Side-chain preferences of a minibinder against anthranilate synthase

The starting design is an 83-residue helical minibinder that rests its third helix against anthranilate synthase from Gammaproteobacteria, with its second helix alongside. All structures here are computed, and every effect on binding is a judgement drawn from the modelled interface rather than a measurement.

Target sequence: MANIVFLDNFDSFTYNLVDQFRTLGHQVQIYRNDCDIELVEKMALQPNSILALSPGPGNPQEAGILLPLIQRLKGKVPMIGICLGHQALIEAFGGDVVHSGEVLHGKVSNIQHDEQAMFNGLNNPMPVARYHSLMGENLPDEFVVNAEYQGIIMAIRHKTLPICGFQFHPESILTVQGGRLLENSVNWLLHRD

Starting design: QKLFDLDEFEEEMEEIIEEFFEEYRENGDKEEFFLALNDAIVEYLERAQEEEEDFDDYMMEIMMRLFDGMMYRFYRRNYYERQ

On the binder's third helix, Arg65 forms a salt bridge with target Asp11 and lies against Phe13 and Tyr131, while Asp68 hydrogen bonds to Tyr131, Ser172 and the backbone of Ile173. Binder Met60 and Met64 meet target His105, and Phe34, Met71 and Tyr75 gather around target Ile173. Each mutant is built on, and compared with, the best design so far, called the working design.

The mutant with threonine in place of Glu61 and tyrosine in place of Ile62, both on the third helix, is predicted to bind more tightly than the starting design. The old side chains only graze the target. Thr61 now hydrogen bonds to target His105, and Tyr62 lies against target Ser12 and Phe13, although binder Tyr72 lets go of target Asn16 and Asp19. Either mutation could supply the gain, and both are carried forward.

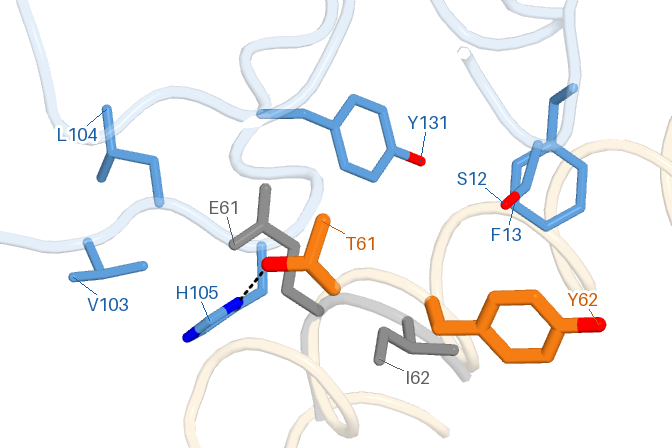
Threonine replacing Glu61 and tyrosine replacing Ile62 near target Ser12, Phe13 and His105, with old side chains gray, new ones orange and target residues blue. The close-ups each come from a single predicted structure, whose polar contacts are dashed; the text goes by what most predictions agree on, which may be fewer bonds.

With leucine in place of Met64 and glutamate in place of Met71, the binder is expected to bind less tightly. Leu64 still meets target His105, but Glu71 reaches only Ile173 of the target's Ile173 and Leu174 pair, and binder Asp68 loses its hydrogen bond to Tyr131. A carboxylate plausibly suits this nonpolar patch poorly. Both methionines stay.

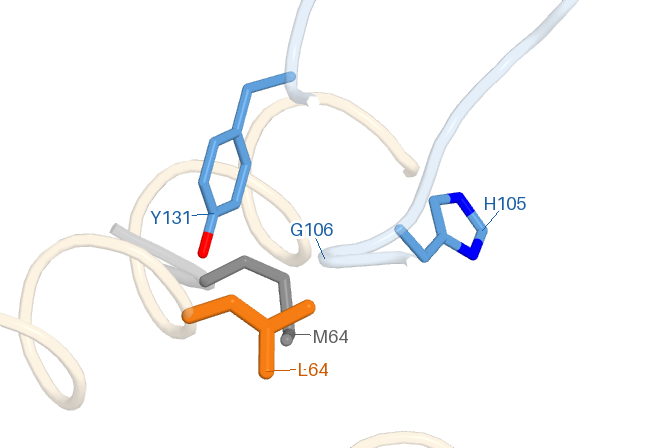
Leucine replacing Met64 near target His105, Gly106 and Tyr131.

Upon placing tyrosine at Arg65 and isoleucine at Tyr72, the complex is predicted to form far less readily. Tyr65 keeps the packing against target Phe13 and Tyr131 but cannot make the salt bridges that arginine forms with Asp11 and Glu171 in the working design. Ile72 still touches target Ile173, so the lost charge is the likelier cause. The mutant is discarded.

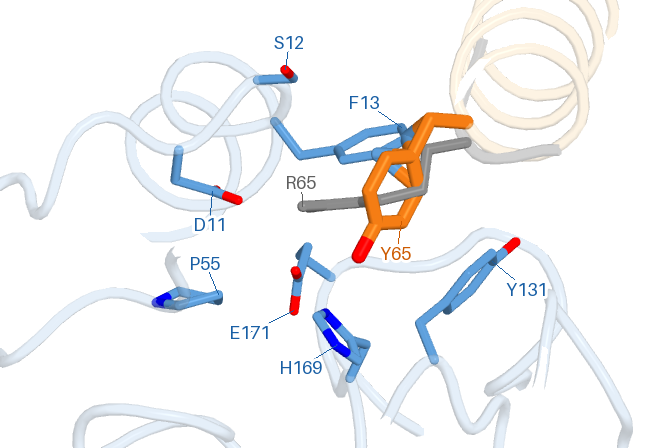
Tyrosine replacing Arg65 among target Asp11, Phe13, Tyr131 and Glu171.

Phenylalanine in place of Tyr62 seems to diminish the predicted affinity. The ring still meets target Phe13 but no longer Ser12, and a backbone hydrogen bond between binder Thr61 and target His105 disappears. Only the hydroxyl has been removed, which suggests that it helps seat this stretch of helix. Tyr62 is retained.

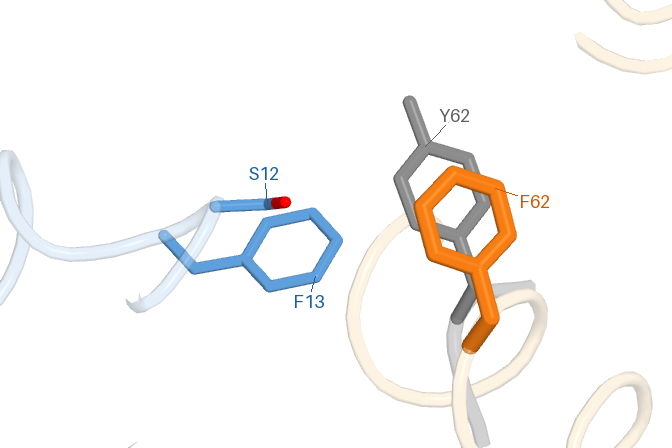
Phenylalanine replacing Tyr62 beside target Ser12 and Phe13.

For the mutant with phenylalanine in place of Met64, tyrosine in place of Arg65 and serine in place of Met71, computed binding is weaker. The pose shifts, with Phe64 spreading across target His105, Gly106 and Tyr131, and Tyr65 hydrogen bonding to Asp11. The salt bridges are again absent, however, Ser71 misses target Leu174, and Thr61 no longer hydrogen bonds to His105. The added aromatic packing apparently cannot cover these losses, and none of the mutations is kept.

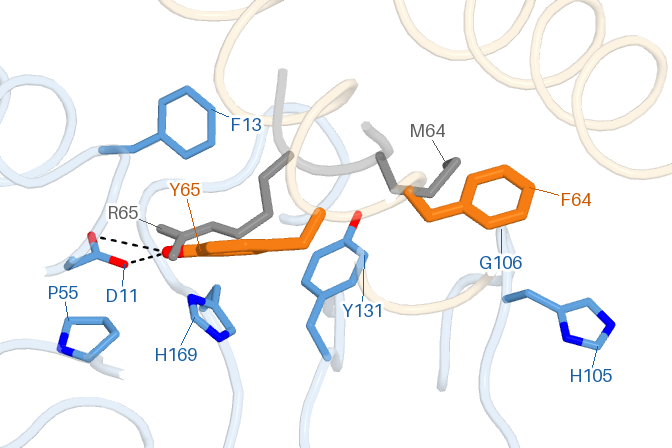
Tyrosine replacing Arg65 and phenylalanine replacing Met64 near target Asp11, Phe13, His105 and Tyr131.

The mutant carrying aspartate in place of Glu26 and alanine in place of Ile41 is predicted to bind more tightly. These positions, on the first and second helices, have no lasting contact with the target before or after, and Thr61 even loses its backbone hydrogen bond to target His105. The contacts do not explain the gain. This mutant becomes the working design.

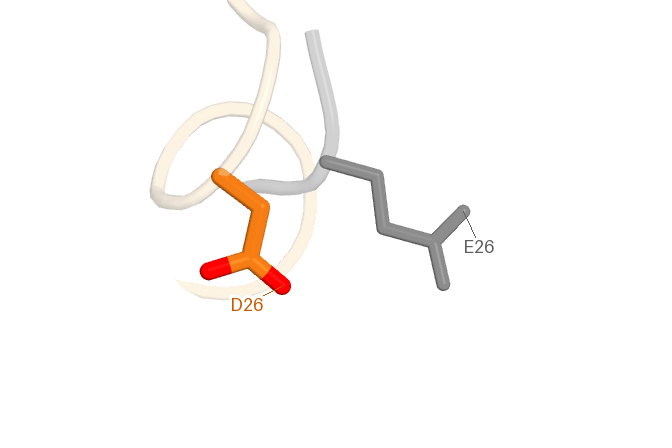
Aspartate replacing Glu26, with no target residue near enough to draw.

With tyrosine in place of Asp57, serine in place of Met60 and valine in place of Tyr75, the binder is expected to bind far less tightly. The original residues rest on target Val103, His105 and Ile173 respectively. The mutant cannot be placed reliably, so its contacts are unknown. Shrinking side chains at both ends of the helix's binding face may be responsible, and the working design stands.

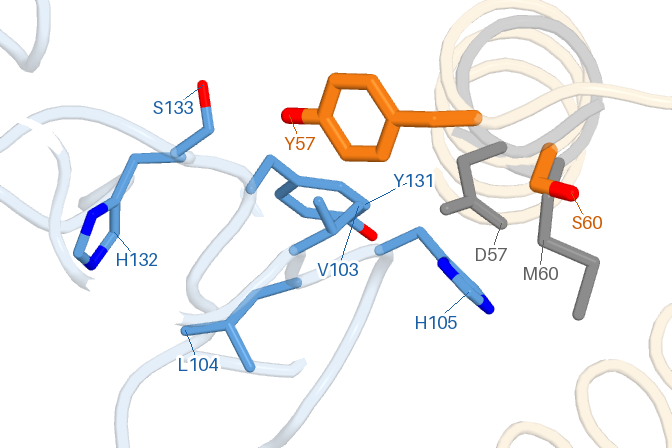
Tyrosine replacing Asp57 and serine replacing Met60 near target Val103, His105 and Tyr131.

Upon substituting histidine for Asp57 and glutamine for Met60, the modelled complex forms less readily. Position 57 moves from target Val103 to His105, which Gln60 also touches. Contact therefore persists, but a polar amide may cover the imidazole ring less well than methionine does, or the acid may be missed. Neither mutation is adopted.

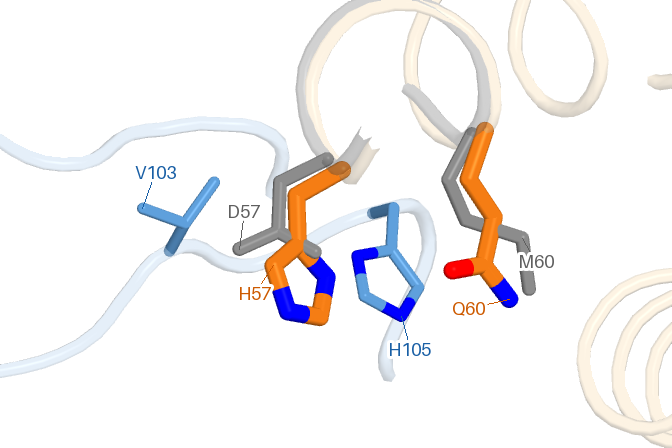
Histidine replacing Asp57 and glutamine replacing Met60 beside target Val103 and His105.

Phenylalanine in place of Met60, with leucine in place of Met64, seems to leave the predicted affinity intact. Both new side chains lie against target His105 as the methionines do, and binder Asp57 gains a hydrogen bond to it. This site appears to accept different nonpolar shapes, and the result points towards Glu71 as the difficulty in the earlier Leu64 mutant. The working design is unchanged.

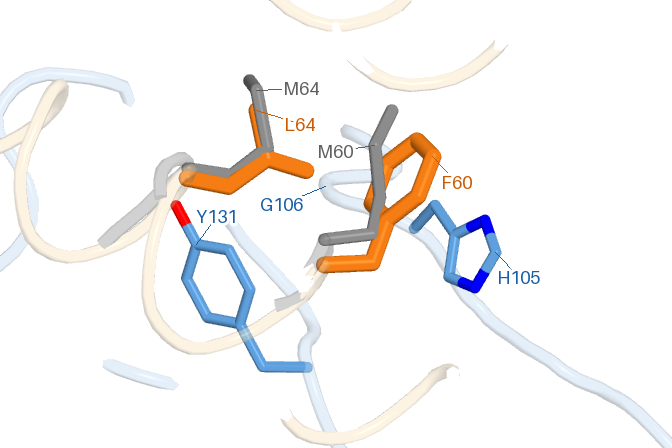
Leucine replacing Met64 and phenylalanine replacing Met60 near target His105, Gly106 and Tyr131.

For valine in place of Phe34, on the second helix, computed binding is on par with that of the working design. Valine keeps the contact with target Ile173 and adds Leu174, while binder Lys30 also reaches Ile173. An aromatic ring thus seems unnecessary here, but with nothing gained, Phe34 stays.

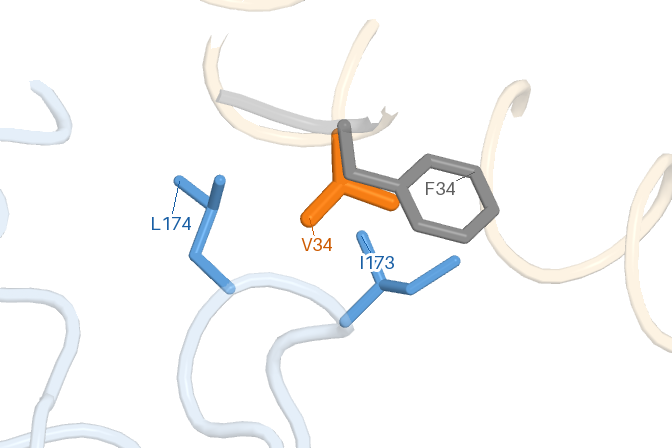
Valine replacing Phe34 beside target Ile173 and Leu174.

The mutant with phenylalanine in place of Tyr62, asparagine in place of Asp68 and isoleucine in place of Tyr75 is predicted to bind far less tightly. Asn68 keeps the hydrogen bonds to target Tyr131 and Ser172 but loses the one to the Ile173 backbone, where a carboxylate is probably the better acceptor. Ile75 falls away from Ile173. Phe62 touches target Ser12 and Phe13, yet was already unfavorable alone. The blame cannot be apportioned, and all three are dropped.

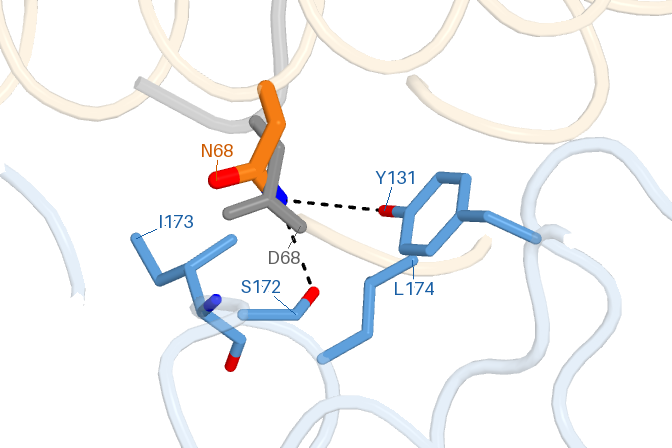
Asparagine replacing Asp68 near target Tyr131, Ser172 and Ile173.

With aspartate in place of Asn38 and asparagine in place of Leu66, the binder is expected to bind less tightly. Asp38 still touches target Leu174 but lacks the hydrogen bond that Asn38 makes to the backbone of Gly106, perhaps because it has no side-chain donor. Asn66 offers target Phe13 a polar group where leucine offers hydrocarbon. Either could be costly, and the original residues remain.

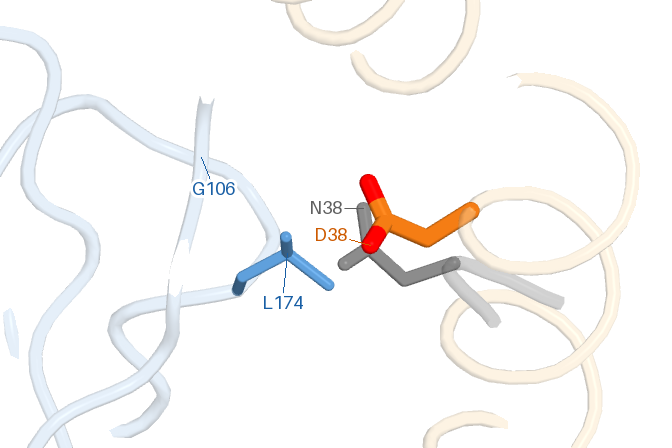
Aspartate replacing Asn38 near target Gly106 and Leu174.

Upon putting leucine in place of Gly28, the complex is predicted to form about as readily. Neither residue at this binder loop position engages the target, and the only addition is packing between binder Thr61 and target His105. The glycine is kept.

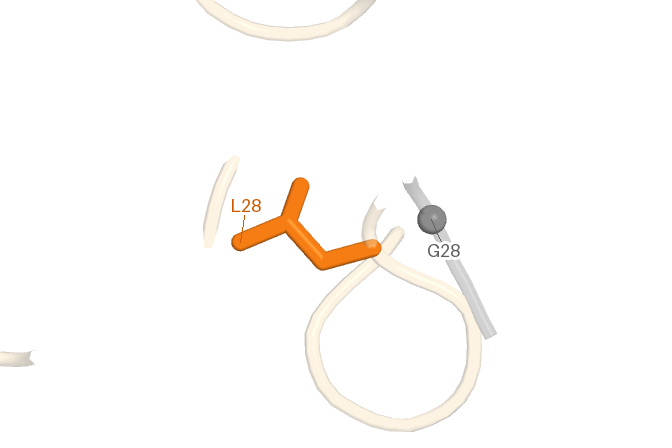
Leucine replacing Gly28, with the old binder laid onto the new pose and no target residue near enough to draw.

Methionine in place of Val42 seems to enhance the predicted affinity. Valine on the second helix makes no sustained contact with the target, whereas methionine reaches His105. The longer, flexible side chain plausibly adds nonpolar cover to a ring already flanked by the third helix. This single mutation joins the working design.

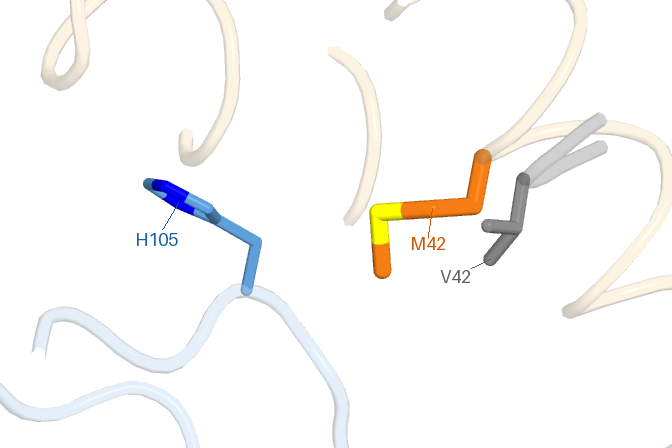
Methionine replacing Val42 beside target His105.

For leucine in place of Phe34 together with tryptophan in place of Leu66, computed binding matches that of the working design. Leu34 still meets target Ile173, and Trp66 still meets target Phe13. Both positions seem to tolerate nonpolar side chains of different sizes. The pair is not carried forward.

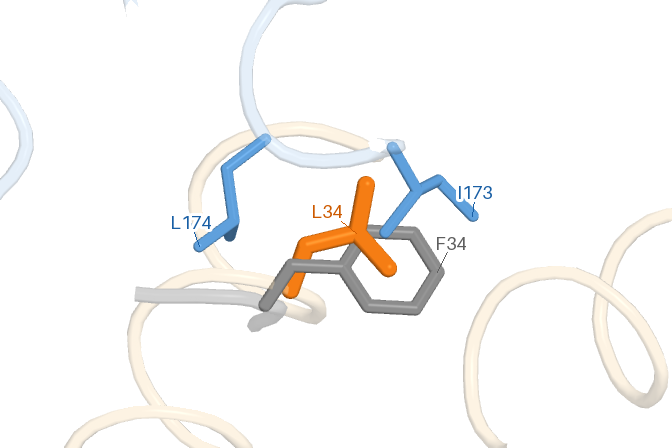
Leucine replacing Phe34 beside target Ile173 and Leu174.

The mutant with tyrosine in place of Ala40, aspartate in place of Glu43 and phenylalanine in place of Met60 is predicted to bind more tightly. Positions 40 and 43 stay clear of the target, while Phe60 takes over the packing on His105. Binder Asp68 settles against target Tyr131, and Met71 loses touch with Leu174. Phe60 brought no gain when paired with Leu64, so it cannot simply be credited here. All three mutations enter the working design.

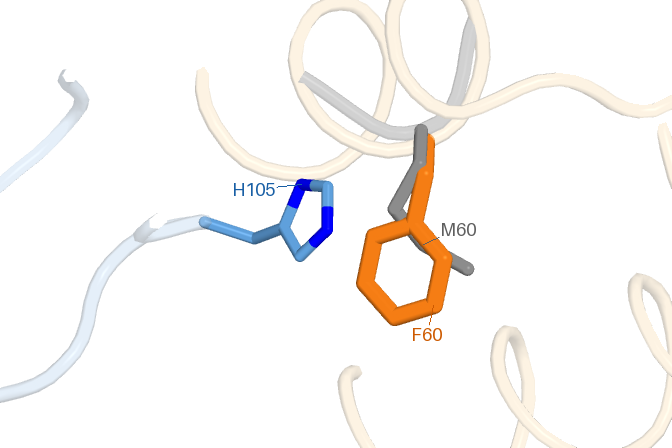
Phenylalanine replacing Met60 beside target His105.

With isoleucine in place of Thr61, valine in place of Met71 and serine in place of Tyr72, the binder is expected to bind far less tightly. Ile61 touches target Val103, His105 and Tyr131 but has no hydroxyl to hydrogen bond to His105. Val71 still meets target Ile173, yet Ser72 only brushes it and binder Tyr75 loses it. The lost hydrogen bond and the thinner packing may both matter, and the mutant is set aside.

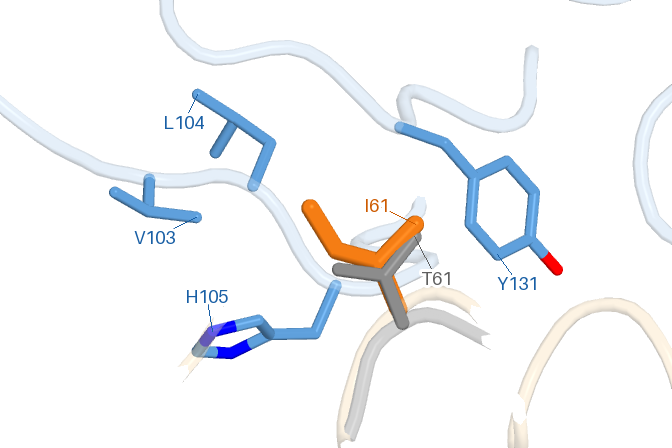
Isoleucine replacing Thr61 near target Val103, His105 and Tyr131.

The best design overall therefore carries Asp26, Tyr40, Ala41, Met42, Asp43, Phe60, Thr61 and Tyr62. It is predicted to bind far better than the starting design, with a confidently modelled interface.

Final design: QKLFDLDEFEEEMEEIIEEFFEEYRDNGDKEEFFLALNDYAMDYLERAQEEEEDFDDYMFTYMMRLFDGMMYRFYRRNYYERQ

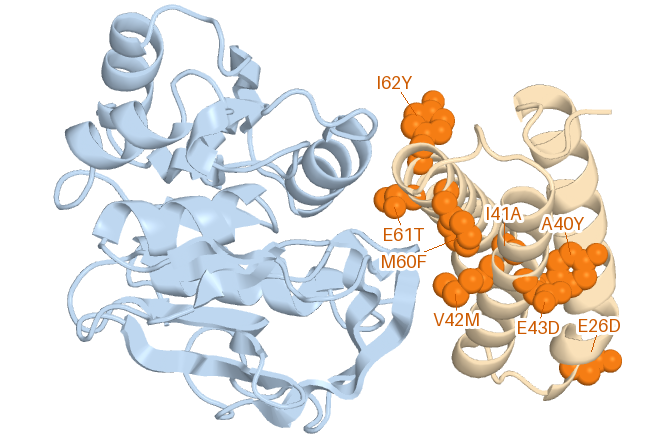
The final complex, with the target pale blue, the binder pale orange and side chains that differ from the start as orange spheres.

The predictions favor a binder with charged anchors surrounded by nonpolar packing. Arginine at 65 pairs with target Asp11 and Glu171, and aspartate at 68 bonds to target Tyr131, Ser172 and the Ile173 backbone. Target His105 is best met by threonine at 61 and nonpolar residues at 60 and 64. Methionine at 42 also helps, although its contact with His105 is not evident in the final model. Target Phe13 suits tyrosine at 62 and a nonpolar residue at 66, and the target's Gly106 backbone suits asparagine at 38. Around target Ile173, the models prefer large side chains at 71, 72 and 75 while allowing smaller nonpolar ones at 34.

They disfavor removing the hydroxyl at 62 and, on the evidence of combined mutations only, neutralizing either anchor, losing the hydrogen-bonding groups at 38 and 61, making 60 or 66 polar, and putting small or charged residues at 71, 72 or 75.